# Designing an antibody against 3-aminobutyryl-CoA ammonia lyase

The target is 3-aminobutyryl-CoA ammonia lyase, an enzyme from Clostridium. The binding site spans several strands and nearby loops, including the N-terminal tail, and mixes charged side chains with hydrophobic ones.

Target sequence: MAFVKPEKNYETMIRVRLSSGDAHYAGELVNGSHAIELMGDAATELMIMHDGNEGQCIGYDTIQFTAPMYAGDFLEVAARIIGIEGNKRKVQCRAFKIATNARIKEQDSAVDVLETPVMTSEAIATYVVPEK

Starting antibody Fv: VH: DVQLQESGPSLVKPSQTLSLTCSVTGDSVSSDYWSWIRKFPGNRLEYMGYVFGRGYTFYNPSLKSRISITRDTSKNQYYLDLNSVTTEDTATYYCANEDLDYWGQGTLVTVSA VL: DIVLTQSPATLSVTPGNSVSLSCRASQSINDLLHWYQQKSHESPRLLIKYATTRESGIPSRFRGRGRGTRFRLSINSVETEDFGMYFCQQFKVSLTTFGGGTKLEIK

Numbering is sequential along each chain. Antibody residues are marked heavy or light, and unmarked residues belong to the target. All structures and binding effects here are computed, and none has been tested by experiment.

1. The first design combines light L32G and light S94V. Light L32 rests against I124, while light S94 hydrogen-bonds to R94 and E122. With these replacements, predicted affinity falls sharply, so the starting design stays. The model finds no reliable way to dock the variant. Losing the leucine's bulk or the serine's hydroxyl could each be responsible.

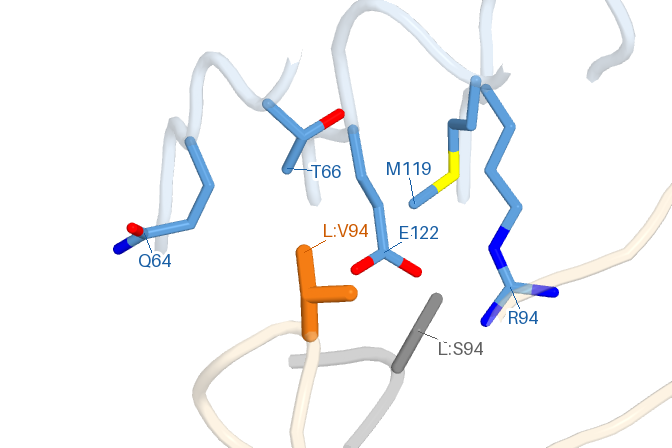
Light S94V near Q64, R94 and E122, with the old side chain in gray, the new one in orange and target residues in blue. In every panel, a dashed line is a polar contact in that particular model; some don't hold up in repeat predictions, and the text doesn't count them.

2. Next come heavy Y56G and light V93T. The tyrosine lies against M13, E76, F96, I98 and P117 and hydrogen-bonds to E76; the valine touches Q64. Predicted binding is stronger than for the starting design, and both replacements carry forward. The glycine only grazes F96 and P117, but heavy Y33 and heavy Y50 now reach F96, and the threonine keeps Q64. Removing a large ring may let its neighbors settle closer, though the two changes share the credit.

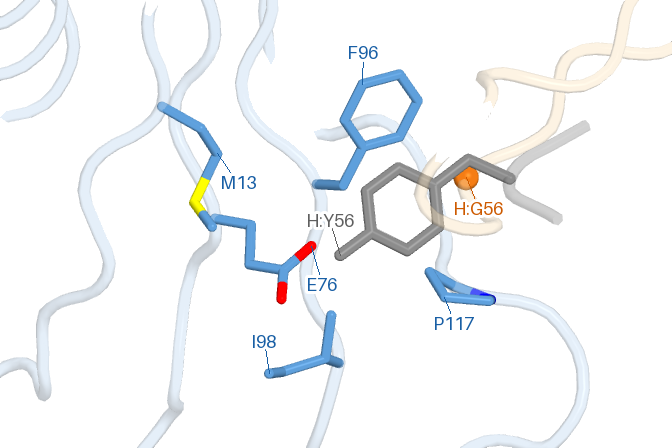
Heavy Y56G beside M13, E76, F96, I98 and P117.

3. This design pairs heavy D32K with light K92L. The aspartate forms a salt bridge with R80 and a backbone hydrogen bond to E11, and the lysine leans on T62. Together the replacements are predicted to make a more potent binder than the best design so far, and both are kept. Heavy K32 meets N9, light L92 covers D61 and T62, and heavy R54 regains a salt bridge with E76. Leucine may fit this patch more snugly, but its contribution is not isolated.

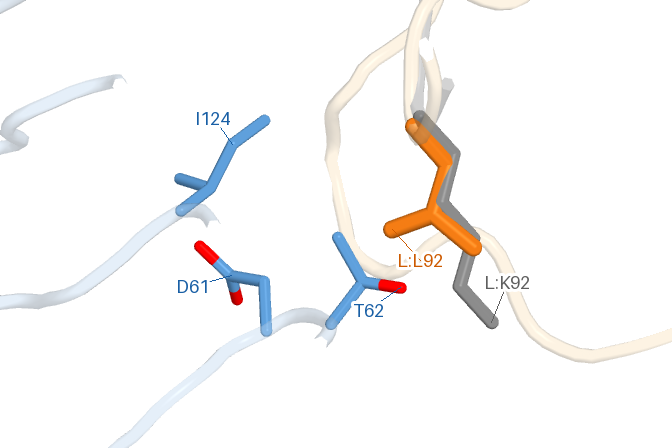
Light K92L beside D61, T62 and I124.

4. Heavy R54K comes with light D31T. The arginine touches M13 and pairs with E76, despite the like charge of nearby R15; the aspartate pairs with K90. Should the binder carry both, its affinity is expected to drop steeply, and they are discarded. The lysine hardly reaches E76, and the threonine just brushes F3. Lost charge pairing is a plausible cause: lysine has less reach than arginine, and threonine is neutral.

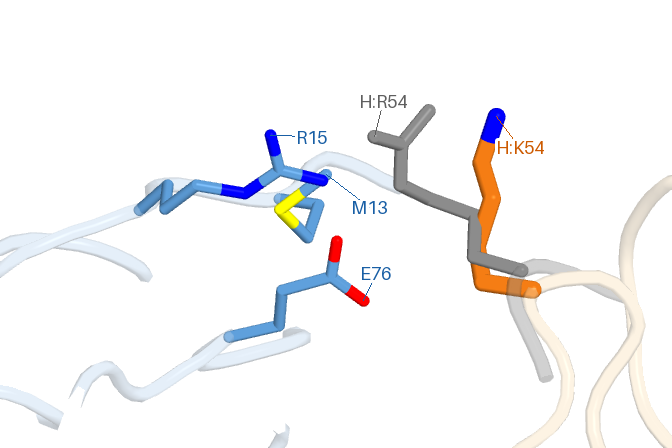
Heavy R54K near M13, R15 and E76.

5. Here the replacements are heavy Y50L and light T93V. The tyrosine lies against R94 and F96 and hydrogen-bonds to R94, while the threonine touches Q64. Modeled binding seems level with the best design so far, which stays. The leucine hardly meets R94, and the valine keeps Q64. The heavy R54 and light D31 salt bridges also vanish, so the contacts do not explain the tie.

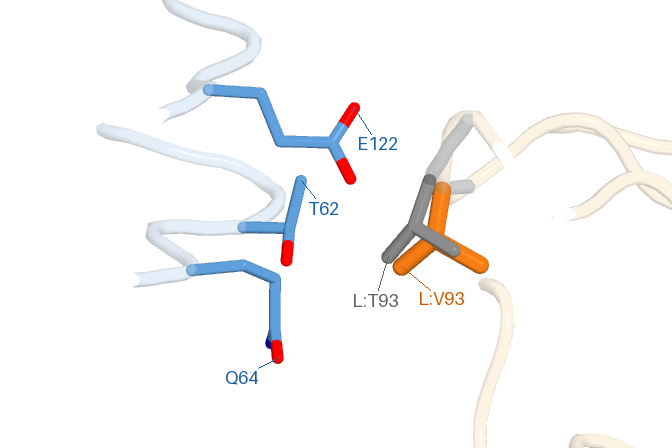
Light T93V near T62, Q64 and E122.

6. Heavy Y33E and heavy Y50E exchange tyrosines that both sit against R94 and F96. The pair is predicted to leave the binder less potent than the best design so far, and is dropped. Each glutamate forms a salt bridge with R94, but neither touches F96, and heavy E98 loses its bridge with R80. Crowding acids around an arginine probably fails to repay the lost aromatic packing.

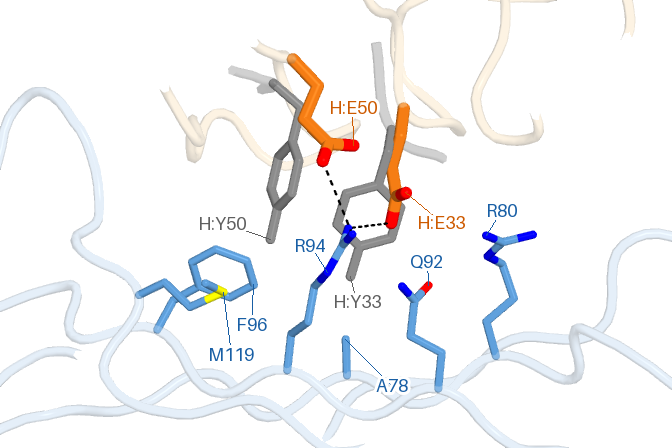
Heavy Y33E and heavy Y50E near R80, R94 and F96.

7. Heavy Y50R is joined by heavy G56A. The tyrosine contacts R94 and F96, and the glycine skims F96 and P117. With both in place, computed affinity falls a long way, and neither is kept. No dependable pose emerges. An arginine facing R94 may be repelled, and the alanine may crowd its surroundings.

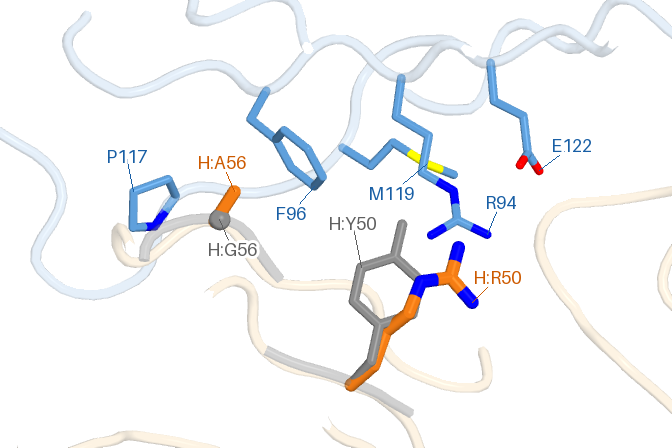
Heavy Y50R and heavy G56A laid onto the earlier design's pose, near R94, F96 and P117.

8. This design tries heavy Y59K and light L92F. The tyrosine just grazes T116, and the leucine covers D61 and T62. Predicted binding is weaker than for the best design so far, which stands. Both new side chains keep the same partners, so the contacts offer no explanation. The rigid phenylalanine may fit less comfortably, or the lysine may be at fault.

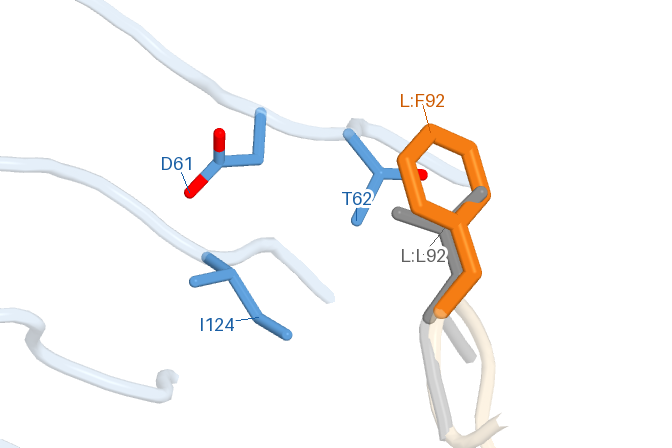
Light L92F beside D61, T62 and I124.

9. Heavy G56V alone adds a branched side chain where glycine lightly touches F96 and P117. It is predicted to render the binder less potent, so glycine stays. The valine presses against both residues, but heavy Y33 loses F96 and heavy R54 loses M13. Bulk here seems to hold the neighbors away, which also fits the tyrosine and alanine results.

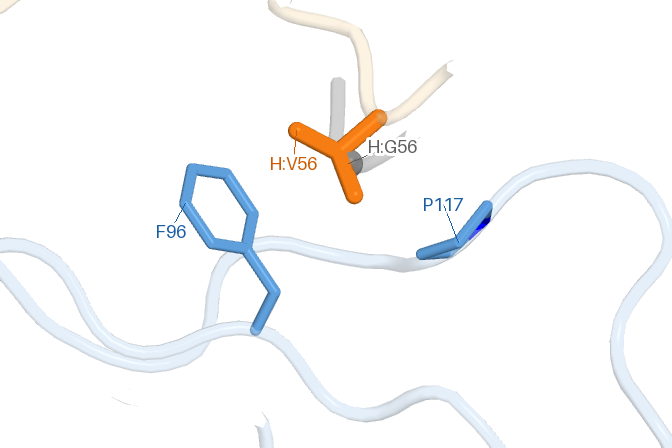
Heavy G56V beside F96 and P117.

10. Light K49V changes a framework lysine in glancing contact with K5. Should the binder carry it, its affinity is expected to rise, and this becomes the best design so far. The valine nestles against K5, light Y50 reaches V4, and light E55 forms a salt bridge with K5 as heavy D99 gives one up. Removing a positive charge beside K5 likely lets the target's tail settle in.

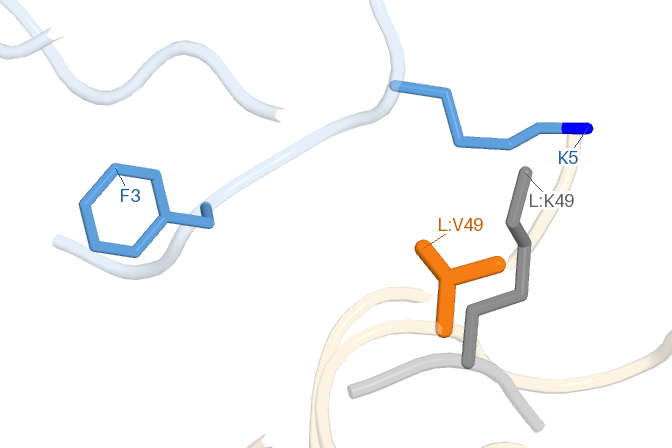
Light K49V beside F3 and K5.

11. Heavy S31R replaces a serine that only brushes E11. Computed binding seems level with the best design so far, so the serine stays. The arginine also just brushes E11 and forms no salt bridge. An opposite charge nearby apparently adds little unless the side chains actually pair.

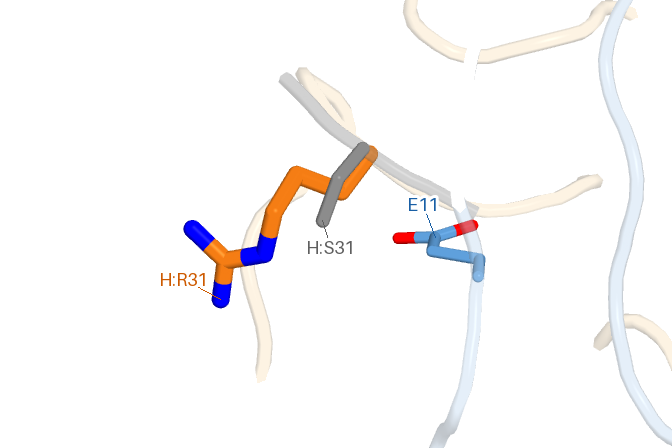
Heavy S31R near E11.

12. Heavy Y50I is paired with light T52S. The tyrosine contacts R94 and F96, while the threonine skims A2. The replacements are predicted to leave the binder about equally potent, and are not adopted. The isoleucine makes no lasting contact, and the serine still skims A2. Heavy Y33 loses R94 and F96, while heavy F52 trades A78 for R94. As with leucine, an uncharged substitute for heavy Y50 seems tolerable.

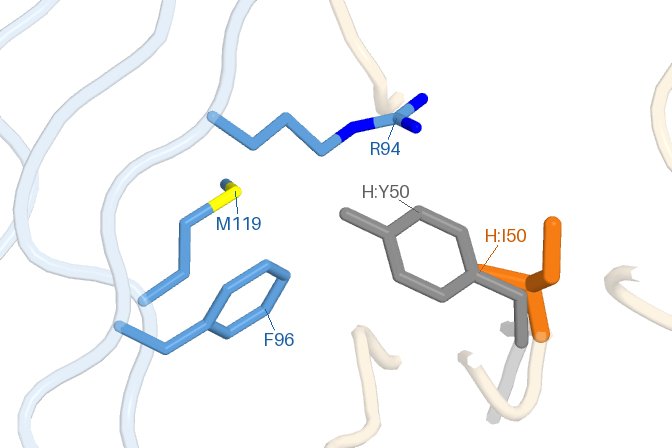
Heavy Y50I near R94, F96 and M119.

13. Light E55D shortens the glutamate that pairs with K5. With this replacement, predicted affinity holds steady, and the glutamate is retained. The aspartate scarcely reaches K5. That salt bridge appears dispensable, perhaps because heavy D101 also pairs with K5.

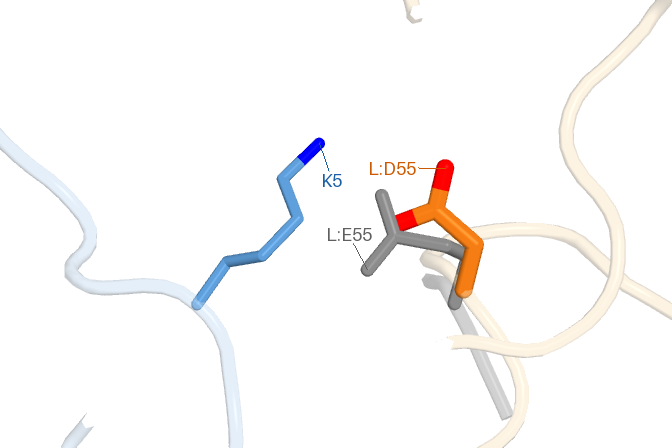
Light E55D near K5.

14. Next are heavy F52L and light N30M. The phenylalanine lies against A78 and F96, and the asparagine hydrogen-bonds to D61. Modeled binding is far weaker than for the best design so far, and both are dropped. The leucine keeps only F96, and the methionine touches D61 without a hydrogen bond. Heavy Y33 also loses F96, and light L32 and light L92 lose D61. Either replacement could be loosening the fit.

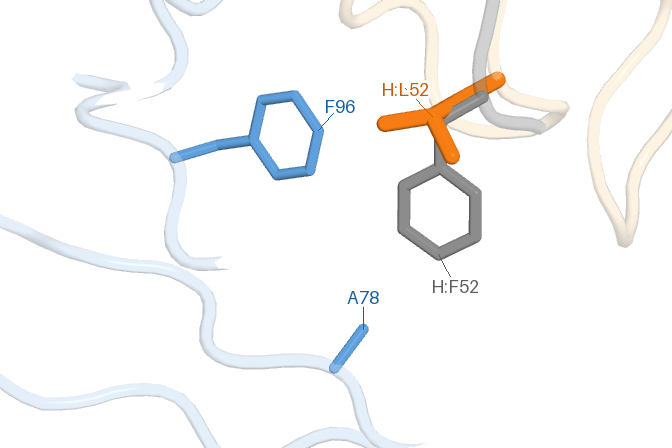
Heavy F52L beside A78 and F96.

15. Light L32R comes with light T53H. The leucine rests against D61 and K90; the threonine touches V4 and hydrogen-bonds to the backbone of F3. The pair is predicted to make the binder much less potent, and is discarded. The arginine pairs with D61 but sits near the like charge of K90, while light N30 and light D31 lose their bonds to those residues. The histidine keeps only V4. The new salt bridge may cost more than it brings.

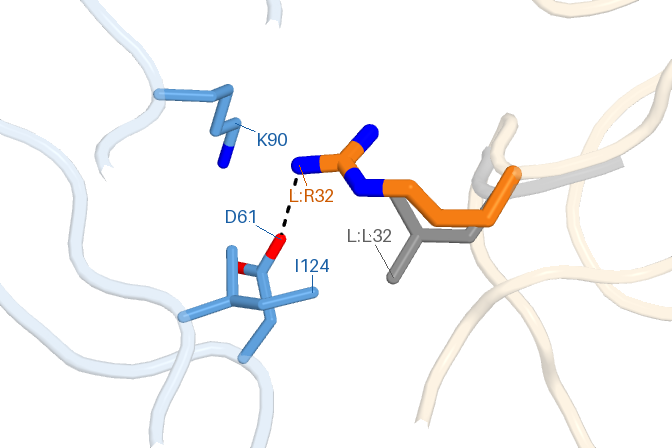
Light L32R near D61, K90 and I124.

16. Heavy D101W replaces an aspartate that forms a salt bridge with K5. Should the binder carry it, its affinity is expected to stay about the same, so the aspartate remains. The tryptophan lies along K5 and P6, and the added packing may offset the lost charge pair.

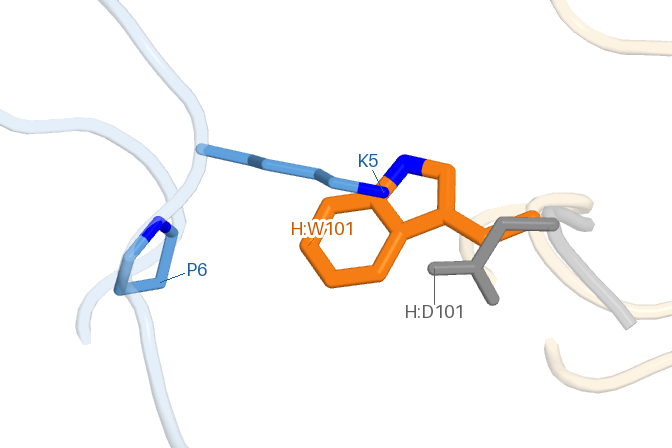
Heavy D101W beside K5 and P6.

17. Light V49K is combined with light T53S. The valine sits against K5, and the threonine contacts V4 and the backbone of F3. Predicted binding is weaker than for the best design so far, which stays. The serine keeps the hydrogen bond to F3 but loses V4. The lysine hardly touches K5, which switches from light E55 back to heavy D99, and light Y50 loses V4 and G83. This largely reverses design 10, suggesting the lysine is at least partly responsible.

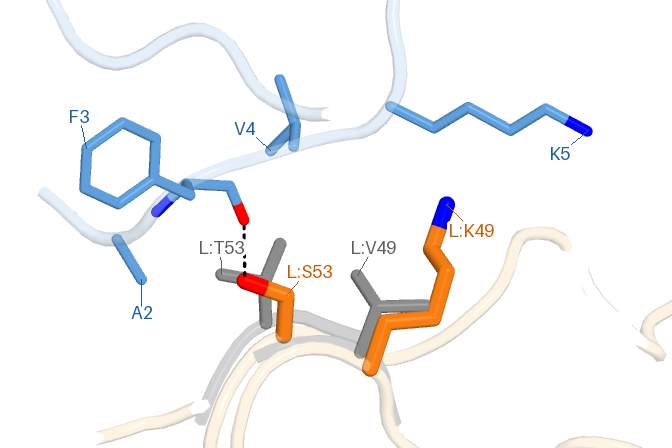
Light T53S and light V49K beside A2, F3, V4 and K5.

The best overall is design 10, carrying heavy D32K and Y56G with light K49V, K92L and V93T. It is predicted to bind far better than the start, with a confidently modeled interface.

Final sequence: VH: DVQLQESGPSLVKPSQTLSLTCSVTGDSVSSKYWSWIRKFPGNRLEYMGYVFGRGGTFYNPSLKSRISITRDTSKNQYYLDLNSVTTEDTATYYCANEDLDYWGQGTLVTVSA VL: DIVLTQSPATLSVTPGNSVSLSCRASQSINDLLHWYQQKSHESPRLLIVYATTRESGIPSRFRGRGRGTRFRLSINSVETEDFGMYFCQQFLTSLTTFGGGTKLEIK

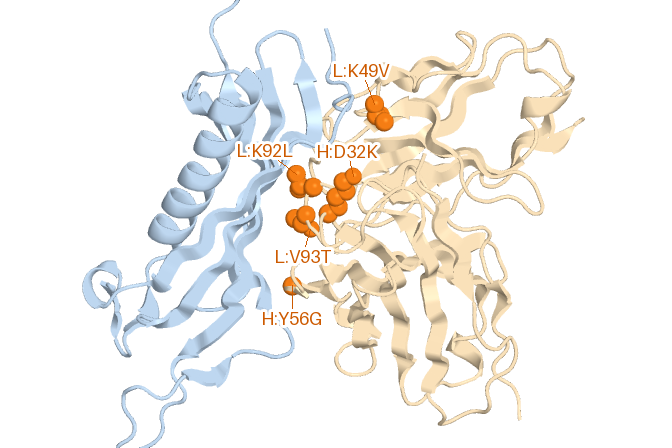
The final complex, with the target in pale blue, the binder in pale orange and side chains that differ from the start as orange spheres.

So what does this target want? Around A78, R94 and F96, the predictions favor aromatic rings at heavy 33 and 52, with glycine at heavy 56 leaving them room. Heavy 50 accepts tyrosine, leucine or isoleucine, but designs with a charge there fare worse. Beside K5, they favor valine over lysine at light 49, while light 55 and heavy 101 are more forgiving. Near D61, T62 and K90, they favor leucines at light 32 and 92.

The favored polar contacts are heavy R54 with E76, light N30 with D61, light D31 with K90, light T53 with F3, and light S94 with R94 and E122, though each was only replaced alongside another change. Heavy E98 and heavy D99 supply acids for R80. The predictions argue against bulk at heavy 56, positive charges next to K5, K90 or R94, and trading aromatic packing for extra salt bridges at R94.